User: What is the target here, and what does the starting binder look like? I have these two sequences.
Target, chloramphenicol acetyltransferase from Hyphomicrobiales (possibly one domain of it): MTRSTRLNADYLSDAELAALEWGALGSNVRIHATCVINNSDRIFIGDNVRIDPYCVISVGSRLTIGSFVHIATGVSILGAGEVTVSNFAGISQGTRLISSTDDFSGRAMTGPLVPDDLKAVIHGPIVIGEHAVIGANTIVLPGTKVNDGATVGALSLVNRDLEPWTVNAGIPARRVRDRDREPERLAQDLRLRLRPSDSREG
Starting binder, a nanobody: QVQLQESGGGLVQPGGSLRLSCAASGSIGRIIFIGWYRQPPGKQREWVATINKNGKLSYADSVKGRFAISRDNAKNTVYLQMNDLKPEDTAVYYCNAFEGFTDSWGQGTQVTVSS

This is the structural model for those sequences.
């Protein structure tokens, strides 16, 4: 007996999405059926969001995803810290947003099966700013803000805040140069297109 | 764009109650969710409670059972009833609304819980 019905999986229908208990769910949200999502009642999603195949989203606190956000295939959002993925952000394939980590210094034990009093788990918020783009297979650690407009090259480690409208890369990620702010200006045009019309044409 | 105005903050003794109000105006029909954050002294802003467009209520673990969010659609106002207040609830409380791609914030109202 084959289980090949997985090979033609698609995005969840509006009815399938509505069957889950979301913190909030906007319009035009596409989440692939292959995603694993825990604690959806703590997840707040705006409009025009696509979450591609094989993402794992298991949050112990609030996750906010704004509008016009793309979360590409194989992304993981894990941990007990608050996570925000702001409007117009992009999270590329295989990237990990990790809001909790064990202490690696040797001062404490590690792992979920060890009693809490023998561990020193660190929880910290993660913020991915407006227009920020995180390159493929990048790791973002607890307590880190990728500020508005910052980009991060593929295969990077983000272990500190990144300045707005900069291009960053590496292990750990460092500023390479300034980023052009044209996306910000173009988004203002989009906002104007989406405003309800007034009765007055001006 | 949505404009938000908080009110109802003040000084209260531990165990007391306060009711915060957030009056919303402007393009309010597009609000997907609205709620409350707070910023304790010297700490980062943290989420408190949210009500979505369908009326579903969500709370941070630290306030669940003590705080209640509600909405009066006729007045376009969201309330935060805070009961059994503790010193750690001392913070500036902010109303926040998300409407599509705009994140709107009020100016904040101070809540101080001290004996």
């Amino acid at each position: 007996m084959t289980r090949s019905t997985r090979l033609n999986a698609d995005y969840l229908s509006d009815a399938e999405l509505a069957a889950l208990e979301w913190g909030a769910l906007g319009s035009n949200v596409r989440i692939h059926a292959t995603c694993v999502i825990n604690n959806s009642d703590r997840i707040f999603i705006g409009d025009n969001v696509r979450i591609d195949p094989y993402c794992v989203i298991s949050v112990g606190s609030r996750l906010t995803i704004g509008s016009f956000v793309h979360i590409a295939t194989g992304v993981s959002i894990l941990g007990a810290g608050e996570v925000t993925v702001s409007n117009f952000a992009g999270i590329s394939q295989g990237t990990r947003l990790i809001s909790s980590t064990d202490d690696f210094s040797g001062r404490a034990m590690t792992g979920p099966l060890v009693p809490d009093d023998l561990k020193a788990v660190i929880h910290g918020p993660i913020v991915i700013g407006e227009h920020a783009v995180i390159g493929a297979n990048t790791i973002v650690l607890p307590g880190t803000k990728v500020n508005d407009g910052a980009t991060v090259g593929a295969l990077s480690l983000v272990n500190r805040d990144l300045e707005p409208w900069t291009v960053n890369a590496g292990i750990p990620a460092r500023r390479v140069r300034d980023r052009d702010r044209e996306p910000e200006r173009l988004a203002q045009d989009l906002r104007l297109r989406l405003r309800p019309s007034d009765s007055r044409e001006g | 764009q949505v404009q938000l105005q908080e009110s109802g903050g003040g000084l209260v003794q531990p165990g007391g109650s306060l009711r915060l109000s957030c009056a919303a105006s402007g393009s309010i029909g597009r609000i997907i969710f609205i709620g409350w954050y707070r910023q304790p002294p010297g700490k980062q802003r943290e989420w408190v409670a949210t009500i979505n467009k369908n009326g579903k209520l969500s709370y941070a673990d630290s306030v669940k059972g003590r705080f209640a969010i509600s909405r009066d659609n006729a007045k376009n106002t969201v309330y935060l009833q805070m009961n059994d207040l503790k010193p750690e609830d001392t913070a500036v409380y902010y109303c926040n609304a998300f409407e599509g791609f705009t994140d709107s914030w009020g100016q904040g109202t101070q809540v101080t819980v001290s004996s």

Model: The target belongs to a family of enzymes known for inactivating the antibiotic chloramphenicol by acetylating it. Structures and binding effects alike are computer predictions here; nothing has been measured. Residues are numbered sequentially along each chain as shown.

User: What does the target's site offer?

Model: It is mixed. Target loop 21–27 runs from Glu21 and Trp22 to Gly23 and Ala24. Beside it, strand residues Phe44, Ile45, Thr64 and Ile65 give a mostly apolar patch, with Arg42, Arg62 and Asp47 adding charge nearby. Further along lie Phe68, Asn87 and Phe88, then Arg191 and Leu194 on a helix. In the starting model, the nanobody's CDR1 and CDR2 cover the first loop and the strands, while CDR3 reaches toward Asn87 and the helix.

User: Binder Asn52, in CDR2, hydrogen-bonds through its side chain to the backbone of target Gly23 and packs against Ala24. Does Asn52Ile reduce predicted binding to the target?

Model: Yes, it reduces it by a large margin, so the starting design remains the running best. The mutant's placement on the target is too uncertain to read contacts from. A likely reason is that isoleucine's side chain cannot hydrogen-bond, so the link to Gly23 has no replacement.

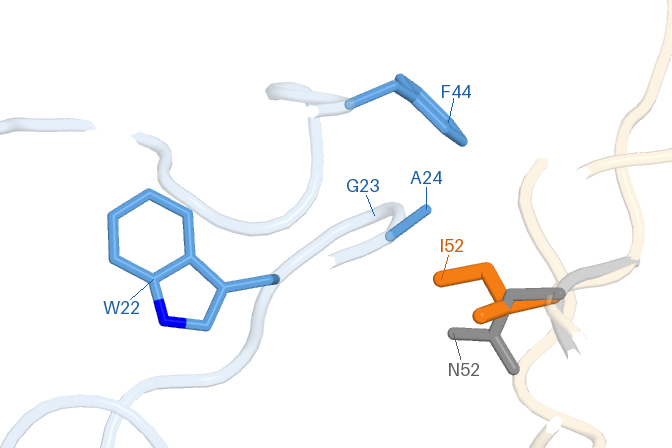
Asn52Ile, laid onto the earlier design's pose, near target Trp22, Gly23, Ala24 and Phe44; the old side chain is gray, the new one orange and the target blue. In every panel, a dashed line is a polar contact in that particular model; the discussion ignores those that don't recur across predictions.

User: Binder Thr50, also in CDR2, packs on target Phe44 and hydrogen-bonds to Arg62. Would the Thr50Trp mutant be predicted to bind less well than the running best?

Model: Yes, far less well, and it is not carried forward. Again the model gives no dependable placement. Tryptophan is much bulkier than threonine and lacks its hydroxyl, which plausibly costs both the fit and the bond to Arg62.

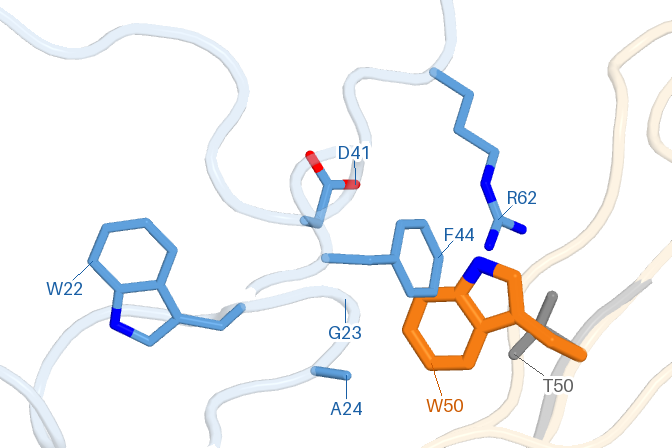
Thr50Trp, laid onto the earlier design's pose, with target Trp22, Gly23, Ala24, Asp41, Phe44 and Arg62.

User: Next is a double mutant, Arg30Glu with Ser58Ala. Arg30, in CDR1, rests on target Pro196, and Ser58, in CDR2, packs on Phe44. How does predicted binding shift, if at all?

Model: It shifts sharply downward, and the starting design stays in place. No trustworthy pose emerges for either new residue. One substitution reverses a charge and the other removes a hydroxyl, but with both made together, the predicted loss cannot be assigned to either.

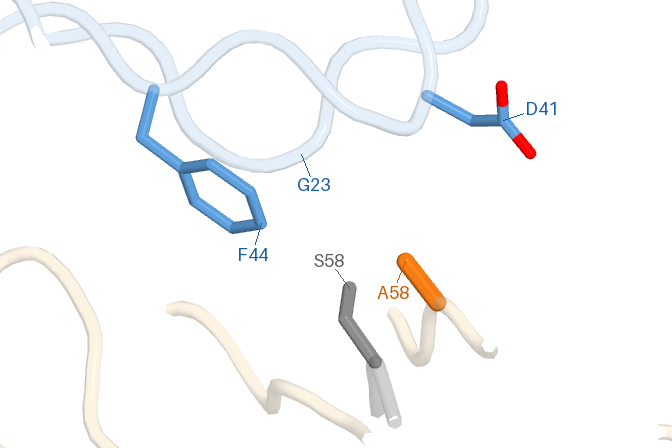
Ser58Ala, one of the two substitutions in this mutant, near target Gly23, Asp41 and Phe44.

User: Binder Phe33, in CDR1, packs on target Ala24 and Phe44. I'm worried Phe33Trp might wreck predicted binding. Should I be?

Model: No, it should enhance it, and by a large margin. This mutant becomes the running best. Trp33 keeps Ala24 and Phe44 and adds Ile45 and Thr64, although Ser58 loses its packing on Phe44 and Phe98 its packing on Gly46. The likely benefit is a larger aromatic surface against a largely apolar patch.

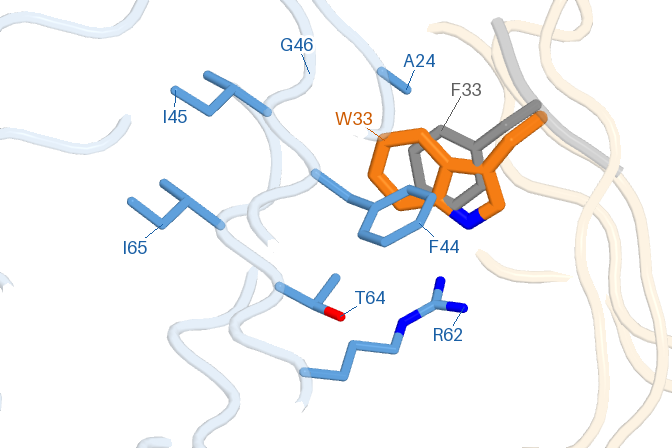
Phe33Trp with target Ala24, Phe44, Ile45, Gly46, Arg62, Thr64 and Ile65.

User: With Trp33 in place, its CDR1 neighbor Ile32 packs on target Gly46. What's the likely effect of Ile32Val?

Model: Likely a loss in predicted binding, so isoleucine stays. Val32 makes only loose contact with target Ala24, Leu25, Gly26, Ile45 and Asp47, and the packing on Gly46 is gone. Valine is slightly smaller, which may leave this spot underfilled.

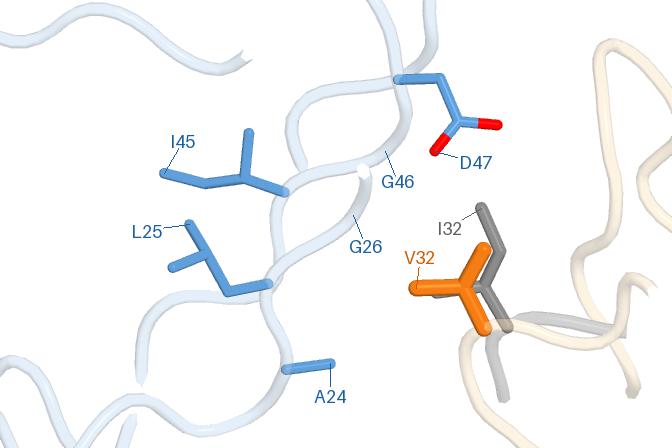
Ile32Val with target Ala24, Leu25, Gly26, Ile45, Gly46 and Asp47.

User: Now Trp33Arg together with Phe101Tyr. Trp33 covers target Ala24, Phe44, Ile45 and Thr64. Phe101, in CDR3, packs on Phe68, Asn87, Phe88, Arg191 and Leu194, and its backbone hydrogen-bonds to Asn87. Does the pair reduce predicted binding?

Model: Yes, it reduces it heavily, and the running best is unchanged. The complex is not modelled with any confidence. Putting a charged arginine where tryptophan met apolar residues is a plausible problem, but the pair leaves the share due to Tyr101 unknown.

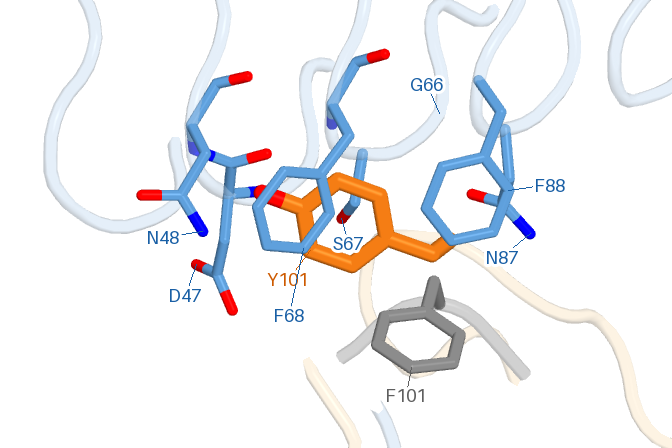
Phe101Tyr, one of the two substitutions, laid onto the earlier design's pose with target Asp47, Asn48, Gly66, Ser67, Phe68, Asn87 and Phe88.

User: Another double mutant: Lys56Trp with Phe101Trp. In the running best, Lys56 in CDR2 packs on target Trp22, and Phe101 has the contacts just described. Would this be predicted to bind less well?

Model: Yes, less well, so neither substitution is kept. Trp101 preserves every contact Phe101 had. Trp56 moves from Trp22 to Glu21, and Asn52 gains a side-chain hydrogen bond to the backbone of Trp22. Losing a positive charge beside acidic Glu21 may hurt, but the two substitutions are not tested separately.

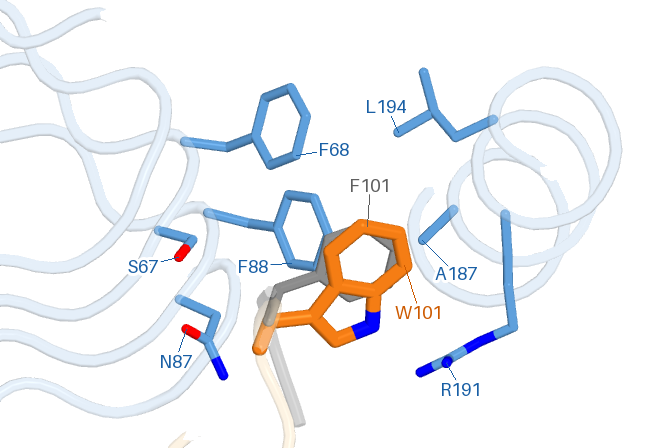
Phe101Trp, one of the two substitutions, with target Ser67, Phe68, Asn87, Phe88, Ala187, Arg191 and Leu194.

User: Back to Ile32, which packs on target Gly46. Could you tell me how predicted binding shifts, if at all, with Ile32Leu?

Model: It shifts strongly upward, and Leu32 joins Trp33 in the new running best. Leu32 still packs on Gly46, and Trp33 now reaches Gly46 as well. Leucine is the same size as isoleucine but branches differently, which may suit this spot better. Still, one added contact hardly accounts for so large a predicted gain.

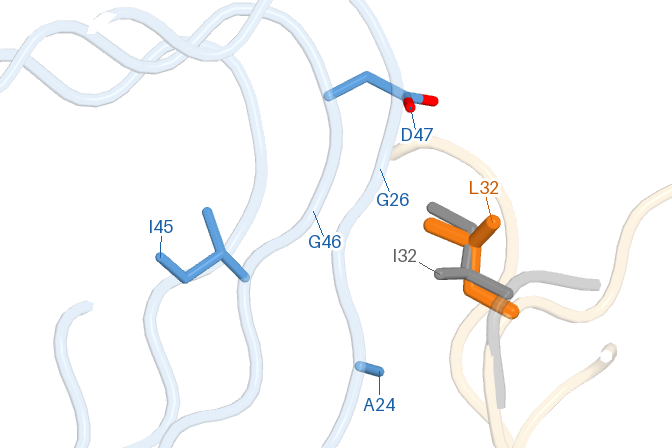
Ile32Leu with target Ala24, Gly26, Ile45, Gly46 and Asp47.

User: Trp33 now packs on target Ala24, Phe44, Ile45, Gly46 and Thr64. I'm worried Trp33Val might wreck predicted binding. Should I be?

Model: Yes, binding is predicted to worsen greatly, so tryptophan stays. Val33 holds on to Ala24 and Phe44 only. Around it, Leu32 loses Gly46, Thr50 loses its hydrogen bond to Arg62, and Lys56 swaps Trp22 for Glu21. New contacts from Trp47 to Arg42 and from Asn52 to the backbone of Trp22 don't make up for this. Valine is probably too small to cover the patch.

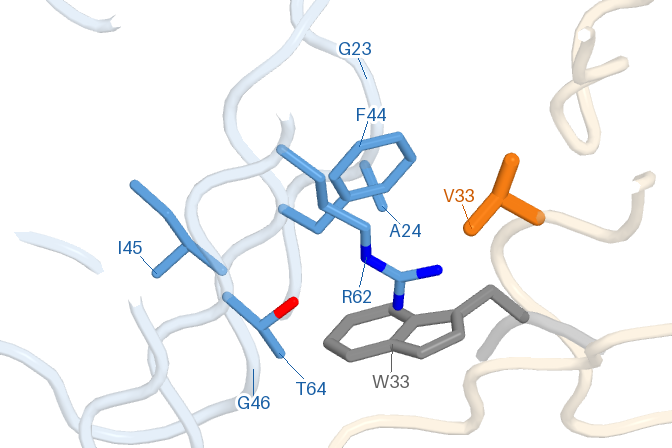
Trp33Val with target Gly23, Ala24, Phe44, Ile45, Gly46, Arg62 and Thr64.

User: In the running best, Lys56 forms a salt bridge with target Glu21 and packs on Trp22. What's the likely effect of Lys56Arg?

Model: Likely a loss in predicted binding, and lysine is retained. Arg56 keeps the salt bridge and packs on Glu21, but no longer on Trp22. Elsewhere, binder Arg30 loses a salt bridge with target Asp47. So positive charge alone is apparently not enough at position 56; the size and shape of the side chain seem to matter too.

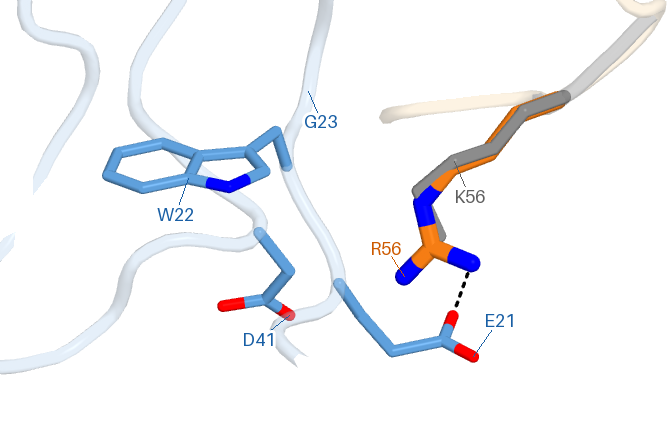
Lys56Arg with target Glu21, Trp22, Gly23 and Asp41.

User: Binder Phe98, in CDR3, packs on target Gly66 and Asn87. Does Phe98Val reduce predicted binding?

Model: Yes, it reduces it, and phenylalanine stays. Val98 has no lasting contact with the target. Framework residue Trp47 also loses its packing on Phe44 and its backbone hydrogen bond to Glu82, while Phe101 picks up Leu190. The simplest inference is that valine is too short to replace the aromatic ring.

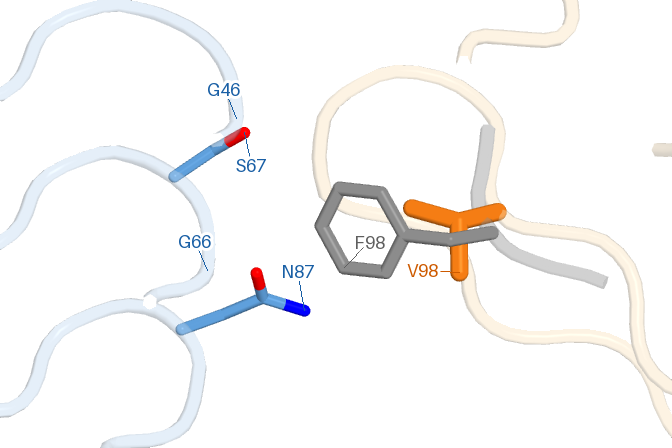
Phe98Val with target Gly46, Gly66, Ser67 and Asn87.

User: Binder Arg30 hydrogen-bonds to target Ser27 and forms a salt bridge with Asp47. Would the Arg30Trp mutant be predicted to bind less well than the running best?

Model: Yes, much less well, so arginine is kept. The model cannot settle on a pose for this mutant. Tryptophan has no positive charge to pair with Asp47, which probably contributes.

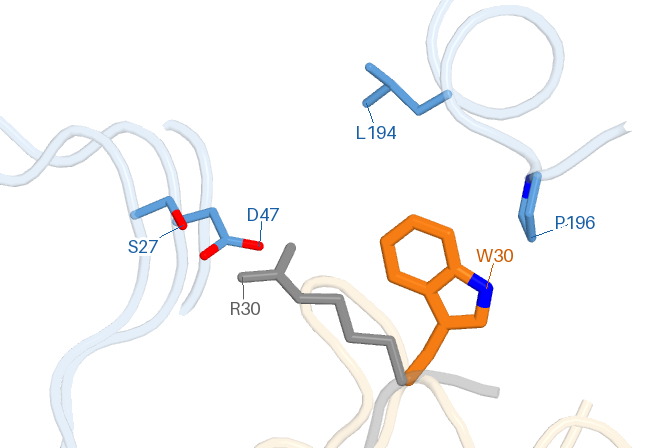
Arg30Trp, with target Ser27, Asp47, Leu194 and Pro196.

User: Phe101 still packs on target Phe68, Asn87, Phe88, Arg191 and Leu194, with its backbone bonded to Asn87. How does predicted binding shift, if at all, with Phe101Asp?

Model: It doesn't shift appreciably, and the running best is left as it was. Asp101 forms salt bridges with target Arg191 and Arg195, packs on Arg191, and makes backbone hydrogen bonds to Asn87 and Arg191. It gives up Phe68, Phe88 and Leu194, and binder Arg30 loses its salt bridge with Asp47. New charge pairing seems to offset the lost apolar packing.

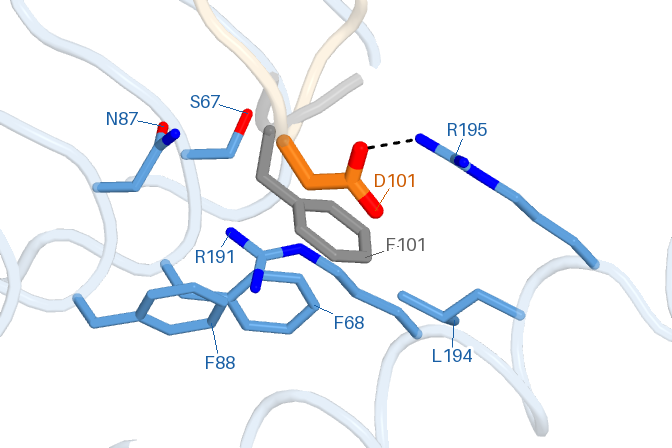
Phe101Asp with target Ser67, Phe68, Asn87, Phe88, Arg191, Leu194 and Arg195.

User: Next, Leu32Phe with Thr50Val. Leu32 packs on target Gly46; Thr50 packs on Phe44 and hydrogen-bonds to Arg62. I'm worried this pair might wreck predicted binding. Should I be?

Model: Yes, binding is predicted to worsen severely, so both original residues remain. Phe32 packs on Gly46 and Asp47, and Val50 keeps Phe44 but loses Arg62, as expected without a hydroxyl. Trp33 also loses Gly46 and Phe98 loses Asn87, while Tyr37 gains contact with Glu82. How much each substitution contributes is unresolved.

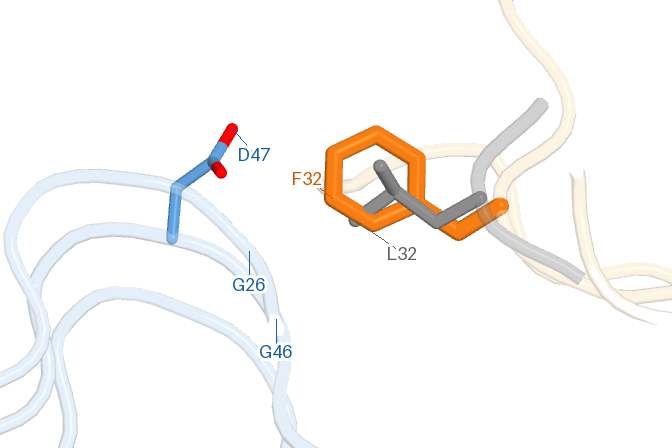
Leu32Phe, one of the two substitutions, with target Gly26, Gly46 and Asp47.

User: What about Leu32Phe paired with Ser58Gly? Leu32 packs on target Gly46, while Ser58 has only loose contact with Gly23, Asp41 and Phe44. What's the likely effect?

Model: Likely a large loss in predicted binding, and this pair is dropped too. Its pose is too unsure to show what either residue does. Phe32 now appears in two poor mutants, which raises suspicion that the bulkier ring fits badly, but each time it came with a partner.

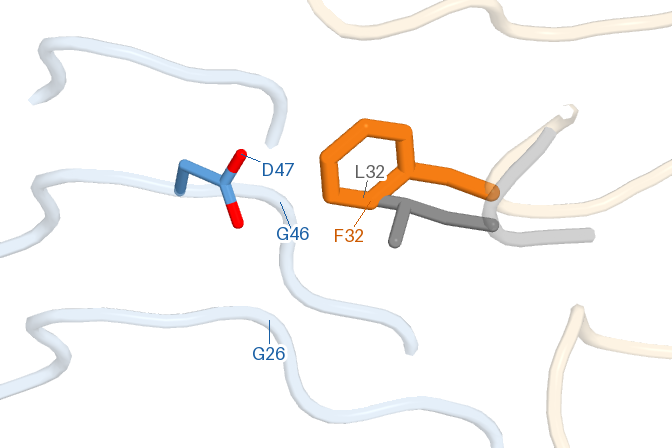
Leu32Phe, here combined with Ser58Gly, beside target Gly26, Gly46 and Asp47.

User: Now two CDR3 neighbors change together: Phe101Ile and Thr102Val. Phe101 has its usual contacts around target Asn87 and Arg191, and Thr102 hydrogen-bonds to Arg191. Does the pair reduce predicted binding?

Model: No, it increases it, and both substitutions enter the running best. Ile101 keeps Phe68, Asn87, Phe88, Arg191 and the backbone hydrogen bond to Asn87, dropping only Leu194. Val102 has no stable target contact, so the bond to Arg191 is lost. These contacts don't explain the gain, and the pair doesn't show which change brings it.

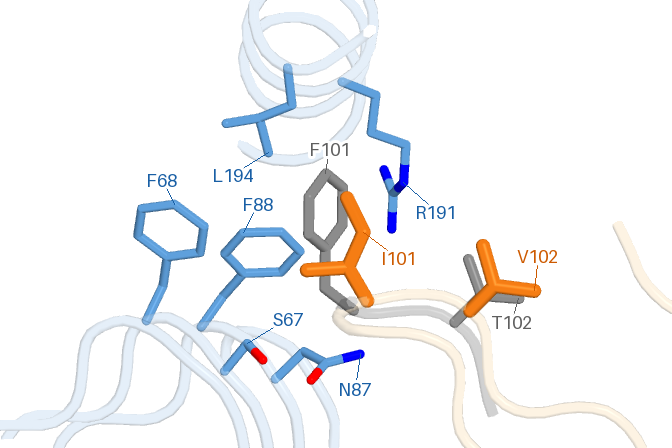
Phe101Ile and Thr102Val with target Ser67, Phe68, Asn87, Phe88, Arg191 and Leu194.

User: Binder Ser27, in CDR1, has no stable contact with the target. Would the Ser27Arg mutant be predicted to bind less well than the running best?

Model: No, about as well, so it is not adopted. Arg27 comes near target Arg195, which carries the same charge, and forms no favorable contact. That offers no clear reason to expect a gain.

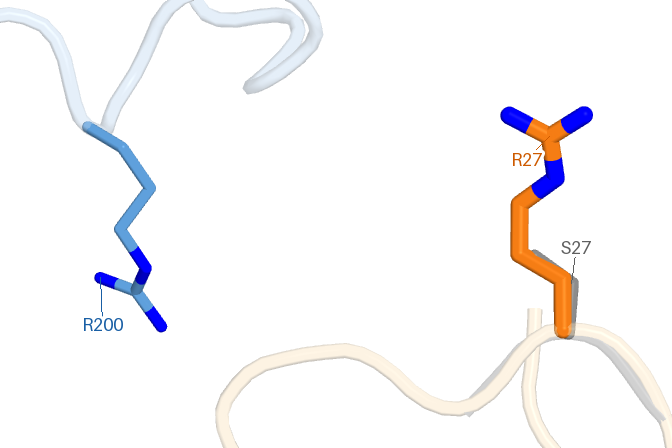
Ser27Arg with target Arg200.

User: Which design comes out ahead overall?

Model: The one carrying Ile32Leu, Phe33Trp, Phe101Ile and Thr102Val. Its predicted binding is far better than the starting design's, and its interface is modelled with confidence.
Final design: QVQLQESGGGLVQPGGSLRLSCAASGSIGRILWIGWYRQPPGKQREWVATINKNGKLSYADSVKGRFAISRDNAKNTVYLQMNDLKPEDTAVYYCNAFEGIVDSWGQGTQVTVSS

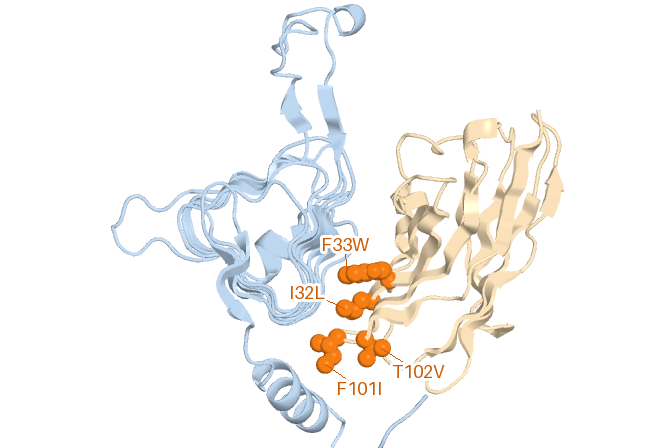
The whole final complex, target pale blue and binder pale orange, with the side chains that differ from the start as orange spheres.

User: So what does this target want from a binder?

Model: The predictions favor a large aromatic at binder position 33, over target Ala24, Phe44, Ile45, Gly46 and Thr64. Tryptophan does best there, and valine is too little. Next to it, position 32 favors leucine over isoleucine, and isoleucine over valine; phenylalanine looks doubtful, though it was only tried in pairs.

The polar and charged positions seem exacting. Asn52 is favored for its side-chain bond to the backbone of Gly23, and Thr50 for a small side chain with a hydroxyl near Arg62. Lysine is preferred at 56, where it pairs with Glu21 and packs on Trp22; even arginine is predicted to be worse. Arg30 suits Asp47: tryptophan fares badly there, and so does glutamate, though only alongside another change.

In CDR3, Phe98 should stay aromatic rather than shrink to valine. Position 101 is more forgiving: aspartate matches phenylalanine, and isoleucine works well together with Val102. Whichever residue sits there, the backbone bond to Asn87 persists wherever the pose is clear.

What to avoid, on these predictions, is shrinking the aromatics at 33 and 98, putting bulk at 50, or giving up the polar and charged partners at 30, 52 and 56. Extra positive charge at 27, near Arg195, brings no predicted benefit. Whether any of these designs really binds remains unknown.